# Minibinder substitutions against a Thermoprotei clan AA aspartic protease

The binder covers a patch of a clan AA aspartic protease from Thermoprotei where a helical stretch lies beside strands and loops. The surface mixes hydrophobic side chains with polar and charged ones, and the 79-residue minibinder meets it with helices 2 and 3.

Target sequence: MLRLKIRLVRENRTVETLAIANSGFIGTEPEVMLPIHIAEELTLTHLSVVEYRRRALADGTIISLPTYTNALDVYAVTEDRVVGPIRTTAYVTTSRHVLLNDKLLGKLGIVCLDFGEGIWCFRDELGKKVRYTL

Starting binder: GPAELNREFLDLFAEFDADEAYVLANVKEADAPDVKGDLRFLRRLLQNTYDAFRADPEGFDAQIFYPLRPFIRLSFASQ

Here is the predicted structure of the unmutated complex.
Amino acid sequence: MLRLKIRLVRENRTVETLAIANSGFIGTEPEVMLPIHIAEELTLTHLSVVEYRRRALADGTIISLPTYTNALDVYAVTEDRVVGPIRTTAYVTTSRHVLLNDKLLGKLGIVCLDFGEGIWCFRDELGKKVRYTL
Amino acid sequence: GPAELNREFLDLFAEFDADEAYVLANVKEADAPDVKGDLRFLRRLLQNTYDAFRADPEGFDAQIFYPLRPFIRLSFASQ
Repeated sequence: MLRLKIRLVRENRTVETLAIANSGFIGTEPEVMLPIHIAEELTLTHLSVVEYRRRALADGTIISLPTYTNALDVYAVTEDRVVGPIRTTAYVTTSRHVLLNDKLLGKLGIVCLDFGEGIWCFRDELGKKVRYTL
Repeated sequence: GPAELNREFLDLFAEFDADEAYVLANVKEADAPDVKGDLRFLRRLLQNTYDAFRADPEGFDAQIFYPLRPFIRLSFASQ
């Protein structure tokens, strides 16, 4: 499992948290799945536009999730650099996990070298540096 | 129509109030801040949707309402 420190920013609100790089979370744009309490910290309900998109949850349940398109900025945060912002669409879920999709990981320049051992690097570090899951 | 949808909204508010009371009566002190944050989000989501309905009952898109109840119910089941 690959866990990364990220920074979520909306207007004057900032939340830093651990997120999971999920290879099965695939989309056409940068997307993040947020627990309800993090969506509340970012005050997403203050946005005037909400839509619902159908998504499969981890247990296979398919449900329409509140979706806030292009609602926040995401940064990857490490000991030596901060990468971003990437304008990102947020789904609000009933899970406690923050999940990053393939397009968001790609925009953040994150290359998974070994999902099982949680080994990764930034794209510009290929062949030069290895980083580990948190 | 609009009158029927208004009744569905009011039923959902009553369900919310009952479920909220049950959750708050049973929440562990250590979890209470996160649970209360979740409840604030959910109540605001419900209220915002109802306010949009009340502002234009004839023009309101029911596709915004029908997914709301299952999401709220799942959220309470996850508490």

All structures and effects on binding here come from computation, and none is measured. Each variant is built on and compared with the reference, the best design so far. Its substitutions are carried forward only if it becomes the new reference.

## Leu42Arg

Leu42Arg in helix 2 versus the reference: a large predicted advantage to the reference. The leucine only grazes target Ile36, and with arginine the binder cannot be placed reliably. A charge may fit poorly beside this hydrophobic residue, or may disturb the binder's own packing.

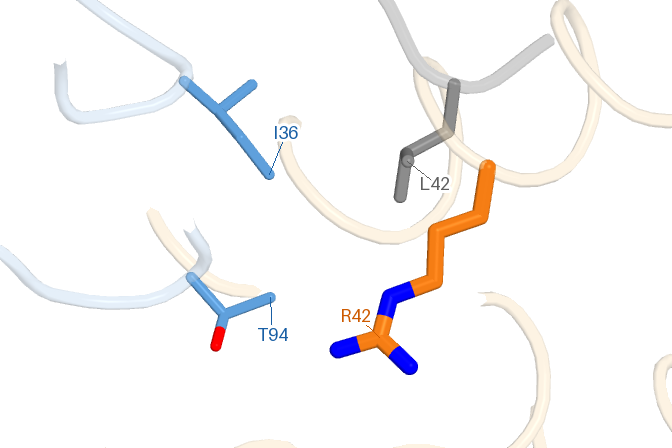
Leu42Arg near target Ile36 and Thr94, with the old side chain gray, the new one orange and target residues blue. Here and below, any dashes link polar atoms that lie close in one sampled model; the text counts only contacts that most of the models share.

## Leu68Phe

Under Leu68Phe in helix 3, predicted affinity falls sharply. The ring rests against target Tyr52, which leucine only brushes, and binder Pro67 gains contacts with target residues 62 to 64. In helix 2, however, Asp38 loses its hydrogen bond to the target His37 backbone, Arg40 its salt bridge to target Glu40, and Phe41 its contact with target Ala39. The gain on one helix seems to come at the other's expense.

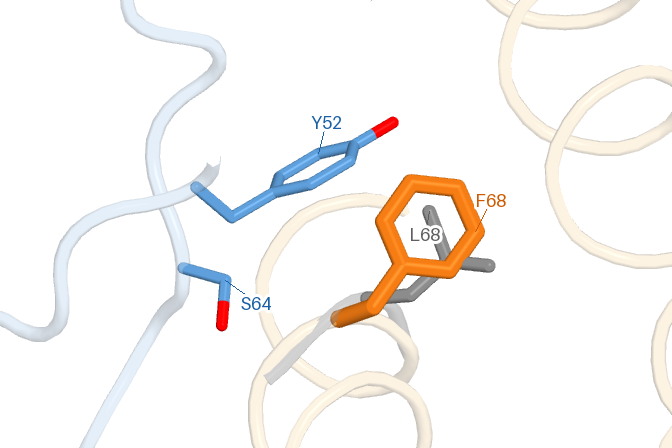
Leu68Phe with target Tyr52 and Ser64, the old binder laid onto the new pose.

## Leu45Ala

What Leu45Ala does is greatly reduce modelled binding. This helix 2 leucine lightly touches target Thr45, Tyr52, Pro66 and Tyr68, and the alanine variant has no dependable pose. Such faint contacts do not explain so large a loss.

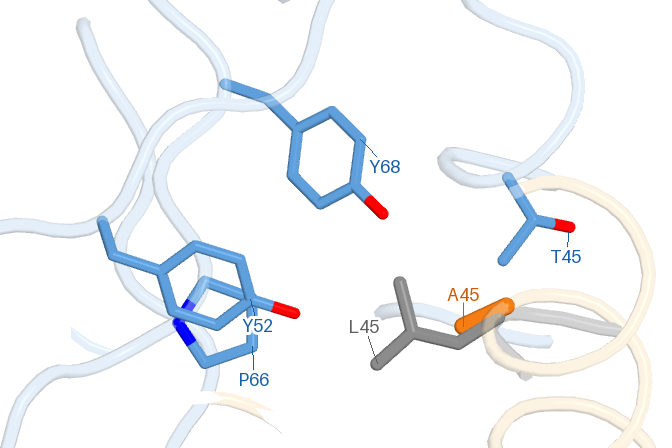
Leu45Ala laid onto the earlier design's pose, with target Thr45, Tyr52, Pro66 and Tyr68.

## Phe71Tyr and Leu74Phe

With Phe71Tyr and Leu74Phe in helix 3, the binder is predicted to be far looser than the reference. Phe71 lies against target Ile36, Leu65, Pro66 and Val92. Tyrosine keeps Leu65 and Pro66 but trades the other packing for a hydrogen bond to the Val92 backbone. Phe74 retains leucine's contacts with target Ile63 and Thr94 and adds Leu57. Either a hydroxyl in a hydrophobic site or the extra bulk could be responsible.

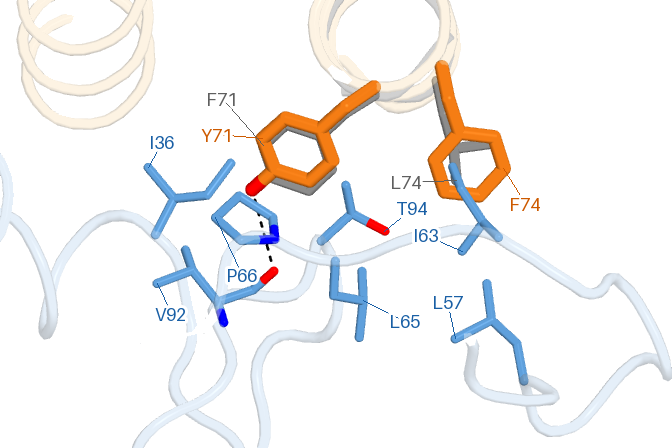
Phe71Tyr and Leu74Phe among target Ile36, Leu57, Ile63, Leu65, Pro66, Val92 and Thr94.

## Arg44Tyr

Arg44Tyr in helix 2 against the reference: the prediction strongly favors the reference. Arginine leans on target Thr45. Tyrosine also reaches target Ile36, Pro66, Tyr68 and Val92 and hydrogen-bonds to Tyr68, but the binder sits differently. The ring takes up much of the surface used by binder Phe41, so it may displace a better arrangement.

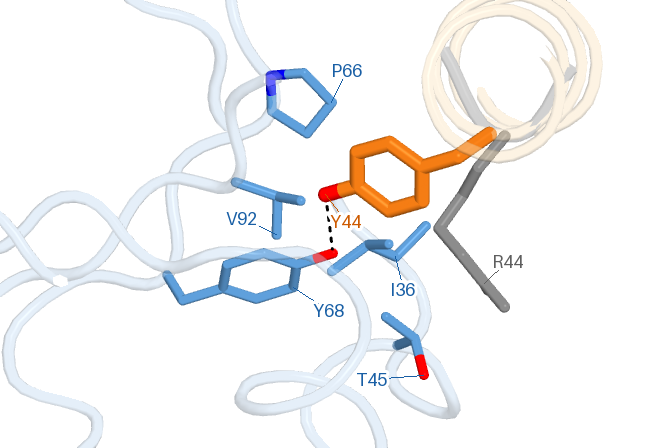
Arg44Tyr with target Ile36, Thr45, Pro66, Tyr68 and Val92, the old binder laid onto the new pose.

## Pro67Ser

Under Pro67Ser in helix 3, computed affinity rises, and the variant becomes the reference. Proline contacts target Tyr52 and Ser64, while serine keeps only Tyr52. The contacts do not account for the gain; removing proline's backbone constraint may let the helix settle better.

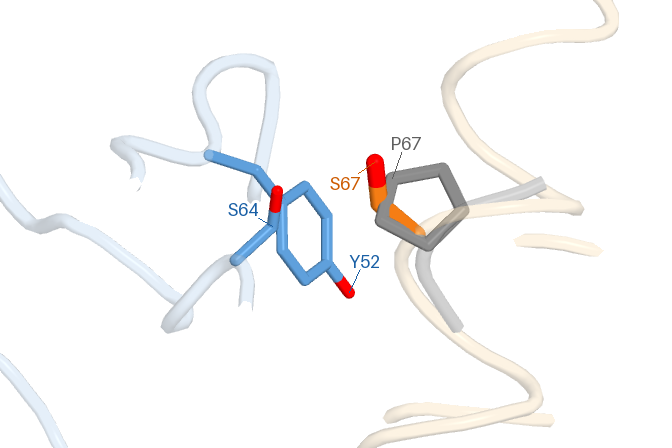
Pro67Ser beside target Tyr52 and Ser64.

## Asp34Glu and Ser75Tyr

Together, Asp34Glu and Ser75Tyr boost predicted binding, and both join Ser67 in the new reference. In helix 2, the longer Glu34 keeps aspartate's contact with target His37 and forms a salt bridge to Arg96. In helix 3, Tyr75 lies against target Ile36 and Thr94, which serine scarcely reaches, and binder Phe71 also gains Thr94. Either charge pairing or fuller packing could help, and this variant does not separate them.

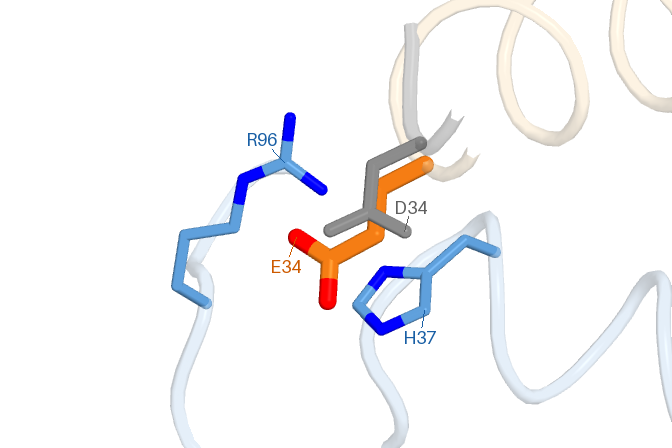
Asp34Glu with target His37 and Arg96.

## Phe41Lys and Asn48Ser

Phe41Lys with Asn48Ser, both in helix 2, gives a binder expected to be much looser than the reference. Phe41 spans target Ile36, Ala39, Glu40, Thr45, Tyr68 and Val92, whereas lysine retains only Ile36 and Glu40. Ser48 loses asparagine's hydrogen bond to the target Thr45 backbone. Binder Glu34 shifts its packing from target His37 to Arg96, and the binder's Asp38 hydrogen bond and Arg40 salt bridge disappear. Both substitutions remove interactions, so either may contribute.

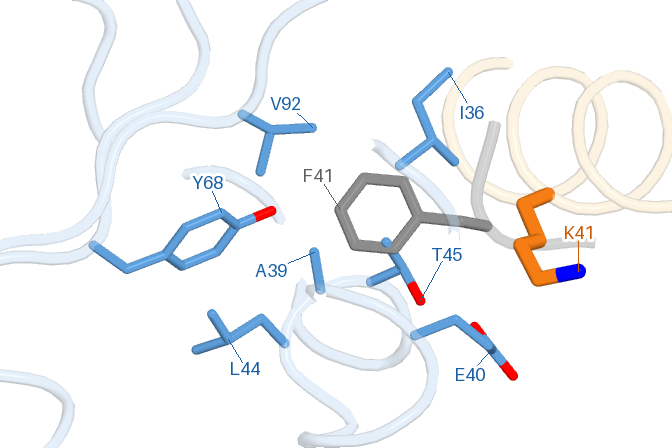
Phe41Lys among target Ile36, Ala39, Glu40, Thr45, Tyr68 and Val92.

## Glu34Tyr

Glu34Tyr versus the reference: a predicted tie. Tyrosine keeps the helix 2 contact with target His37 but gives up the salt bridge to Arg96, which suggests that this charge pair is dispensable.

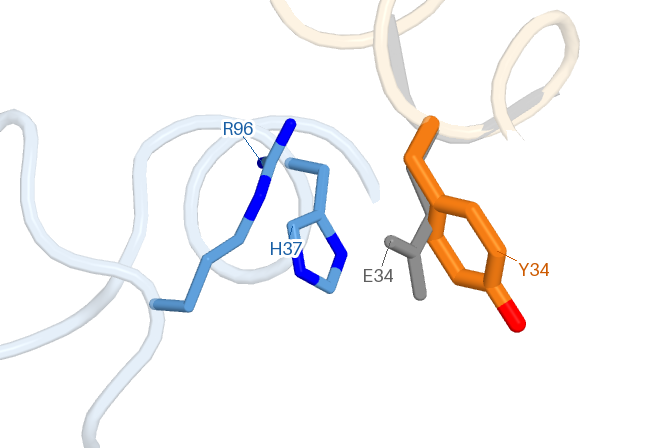
Glu34Tyr with target His37 and Arg96.

## Phe41Tyr and Arg73Glu

Under Phe41Tyr and Arg73Glu, modelled affinity hardly moves. Tyr41 preserves all of phenylalanine's packing and adds a hydrogen bond to target Tyr68, so the site appears to have room for a hydroxyl. Position 73, in helix 3, makes no lasting target contact with either charge.

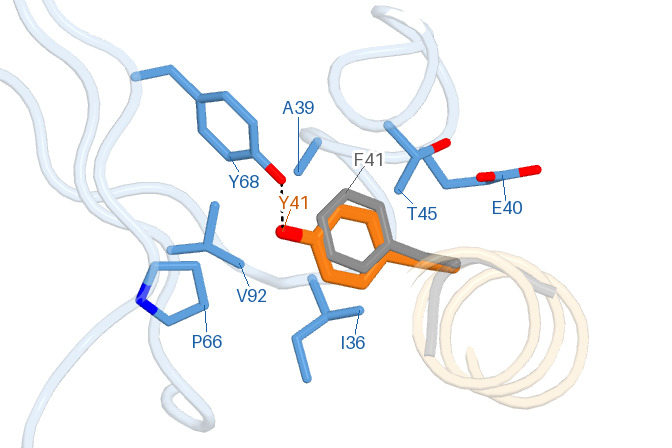
Phe41Tyr among target Ile36, Ala39, Glu40, Thr45, Tyr68 and Val92.

## Leu45Ser

Leu45Ser leaves predicted binding about as it was. In the current reference, Leu45 rests on target Pro66. Serine only skims target Thr45 and Tyr68, while binder Leu68 gains contact with target Tyr52. Alanine's large loss came in the starting design, so the surrounding sequence may matter; small size alone cannot explain both results.

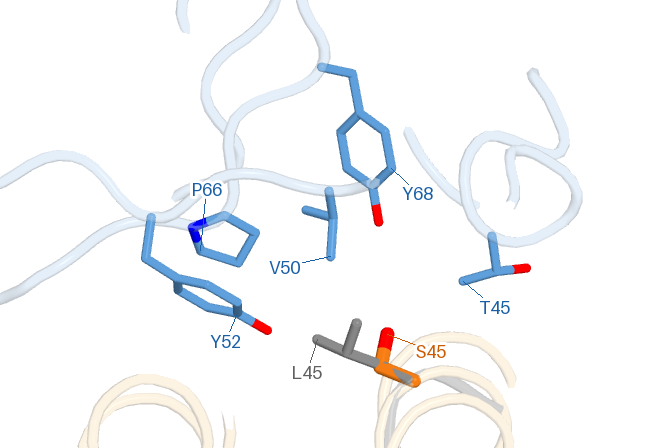
Leu45Ser near target Thr45, Val50, Tyr52, Pro66 and Tyr68.

## Asn48Asp

The Asn48Asp variant is predicted to hold the target far more loosely than the reference does. The hydrogen bond from helix 2 to the target Thr45 backbone vanishes, with no stable contact in its place. Aspartate is similar in size but charged, and lacks the amide's hydrogen-bond donor. Serine also loses this bond, so both reach and chemistry probably matter.

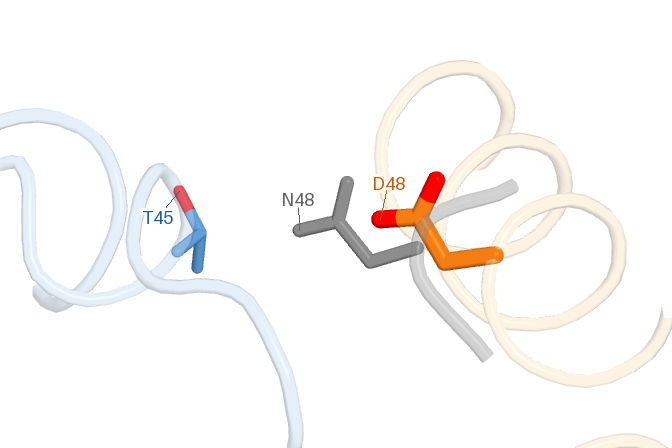
Asn48Asp beside target Thr45.

## Ser78Met

Ser78Met against the reference: about even in the prediction. Near the end of helix 3, methionine settles against target Thr94, which serine only grazes. Extra packing at this edge seems to add little.

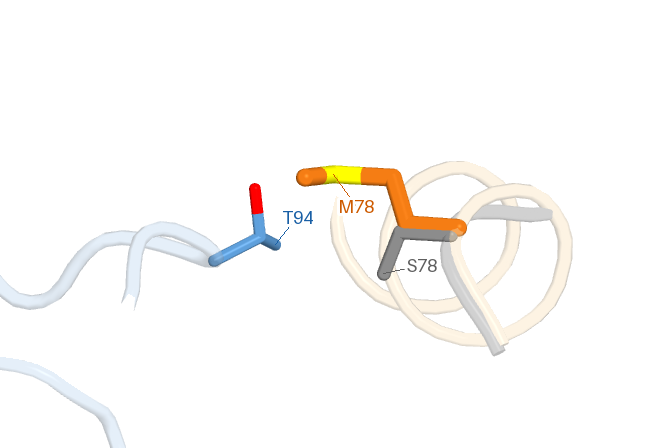
Ser78Met beside target Thr94.

## Asp38Tyr

Under Asp38Tyr in helix 2, expected affinity drops steeply. Aspartate touches target Ile36, hydrogen-bonds to the His37 backbone and pairs with Arg96; tyrosine keeps only Ile36. Binder Glu34, Phe41 and Phe71 also lose contact with target His37, Tyr68 and Ile36, respectively. The compact carboxylate probably anchors the helix in a way the bulky, neutral ring cannot.

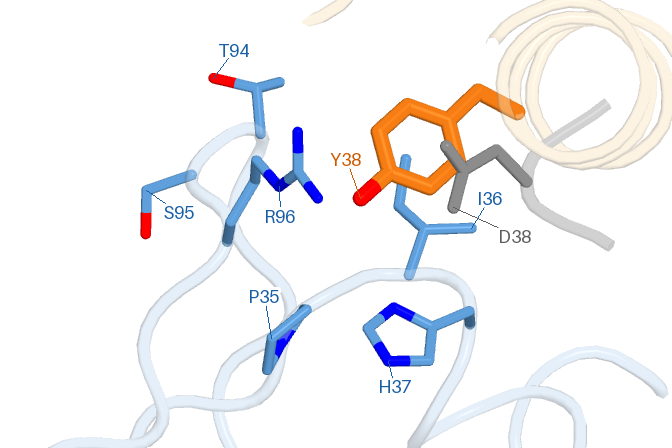
Asp38Tyr with target Ile36, His37 and Arg96.

## Phe41Trp and Leu42Lys

Phe41Trp and Leu42Lys together cut computed binding heavily. In the reference, Phe41 fills its broad site and Leu42 lies against target Ile36, but the variant's position is too uncertain to assign contacts. Tryptophan may be too large, and lysine echoes the unfavorable charge of Leu42Arg. Their effects cannot be separated.

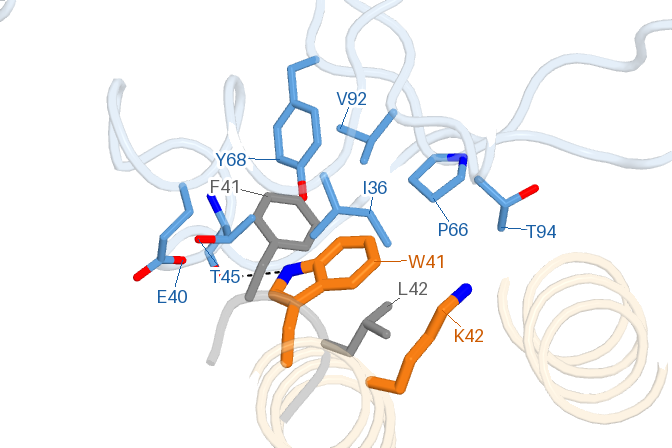
Phe41Trp and Leu42Lys near target Ile36, Glu40, Thr45, Tyr68 and Val92.

## Phe41Val and Arg44Glu

With Phe41Val and Arg44Glu, the modelled binder is far looser than the reference. Valine keeps target Ile36, Glu40 and Thr45 but no longer reaches Ala39, Tyr68 or Val92. Glu44 loses arginine's contacts with target Thr45 and His46. Binder Asp38 and Asn48 lose their hydrogen bonds to the target backbone, and Phe71 leaves target Ile36. An underfilled site, the charge reversal or both may unseat helix 2.

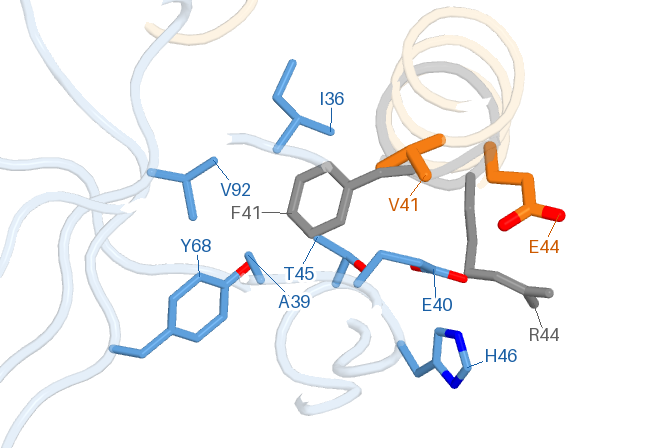
Phe41Val and Arg44Glu with target Ile36, Ala39, Glu40, Thr45, His46, Tyr68 and Val92.

## Glu34Ile

Glu34Ile versus the reference: no clear predicted advantage to either. Isoleucine lies against target His37 and Arg96 but cannot form glutamate's salt bridge. Binder Asp31 pairs with Arg96 instead, which may compensate.

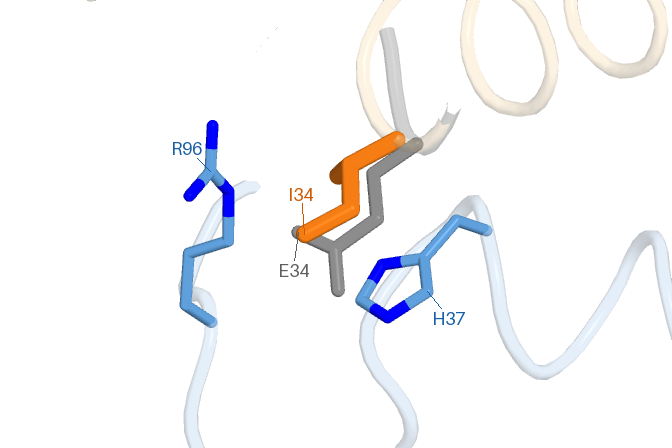
Glu34Ile with target His37 and Arg96.

## Phe41Tyr and Arg44Asn

Under Phe41Tyr and Arg44Asn, predicted affinity stays roughly level. Tyr41 hydrogen-bonds to target Tyr68 in place of packing against it and keeps the ring's other contacts. Asn44 retains target Thr45 but loses His46. Alongside Tyr41, at least, position 44 seems not to need a positive charge.

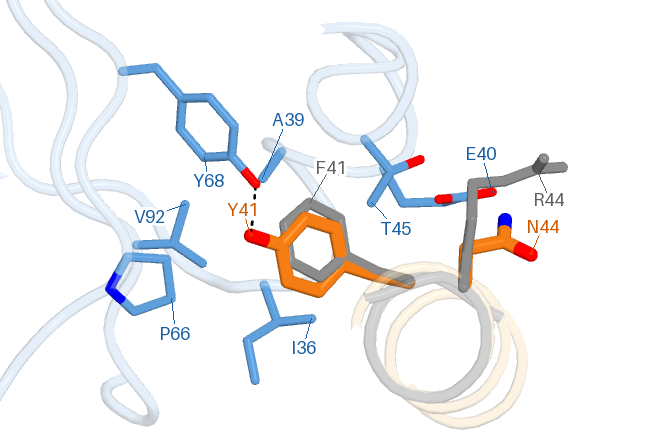
Phe41Tyr and Arg44Asn with target Ile36, Ala39, Glu40, Thr45, Tyr68 and Val92.

## Glu34Asp and Leu74Ala

Glu34Asp and Leu74Ala leave modelled binding essentially unchanged. Asp34 keeps target His37 without the Arg96 salt bridge, and Ala74 only brushes target Ile63 and Thr94, where leucine sits snugly. Neither interaction appears essential. The tolerance at position 34 hints that Tyr75 supplies the earlier paired gain, although Ser75Tyr is never tested alone.

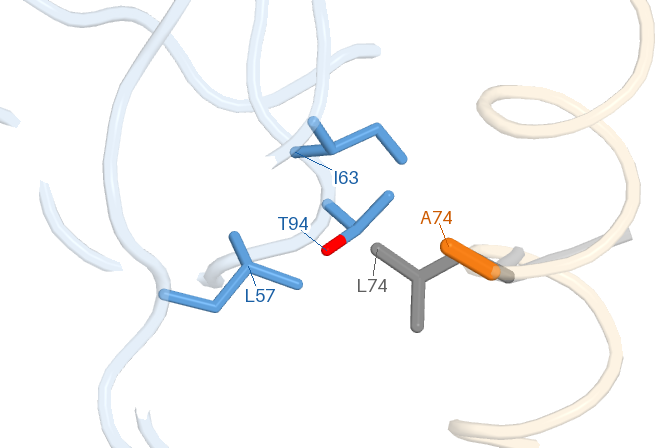
Leu74Ala near target Leu57, Ile63 and Thr94.

## What this target wants from a binder

The best design overall carries Asp34Glu, Pro67Ser and Ser75Tyr. It is predicted to bind far better than the starting binder, with a confidently modelled interface.

Final binder: GPAELNREFLDLFAEFDADEAYVLANVKEADAPEVKGDLRFLRRLLQNTYDAFRADPEGFDAQIFYSLRPFIRLYFASQ

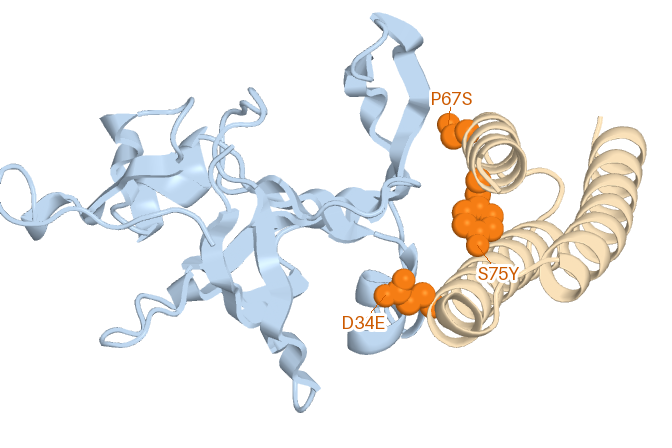
The whole final complex, with the target pale blue, the binder pale orange and the side chains that differ from the start as orange spheres.

The predictions favor an aromatic center over the target's Ile36 and Val92. That means phenylalanine or tyrosine at binder position 41 and phenylalanine at 71, supported by Leu42 and by Tyr75, which extends to target Thr94. Around it, they favor precise polar anchors: binder Asp38 for the target His37 backbone and Arg96, and binder Asn48 for the target Thr45 backbone. Binder Arg40 pairs with target Glu40 but is never varied. Serine is preferred to proline at binder position 67.

Binder positions 34, 73 and 78 look permissive. Serine at 45 is tolerated, as are asparagine at 44 and alanine at 74 in the pairs tried.

The predictions argue against a positive charge at binder position 42, tyrosine at 38 or 44, aspartate at 48, phenylalanine at 68 and, in the starting design, alanine at 45. Lysine, valine or tryptophan at 41, glutamate at 44, serine at 48, and Tyr71 with Phe74 are also suspect, though each appears only in a paired substitution. Added contacts are not enough in themselves, especially when they shift the pose or cost helix 2 its anchors.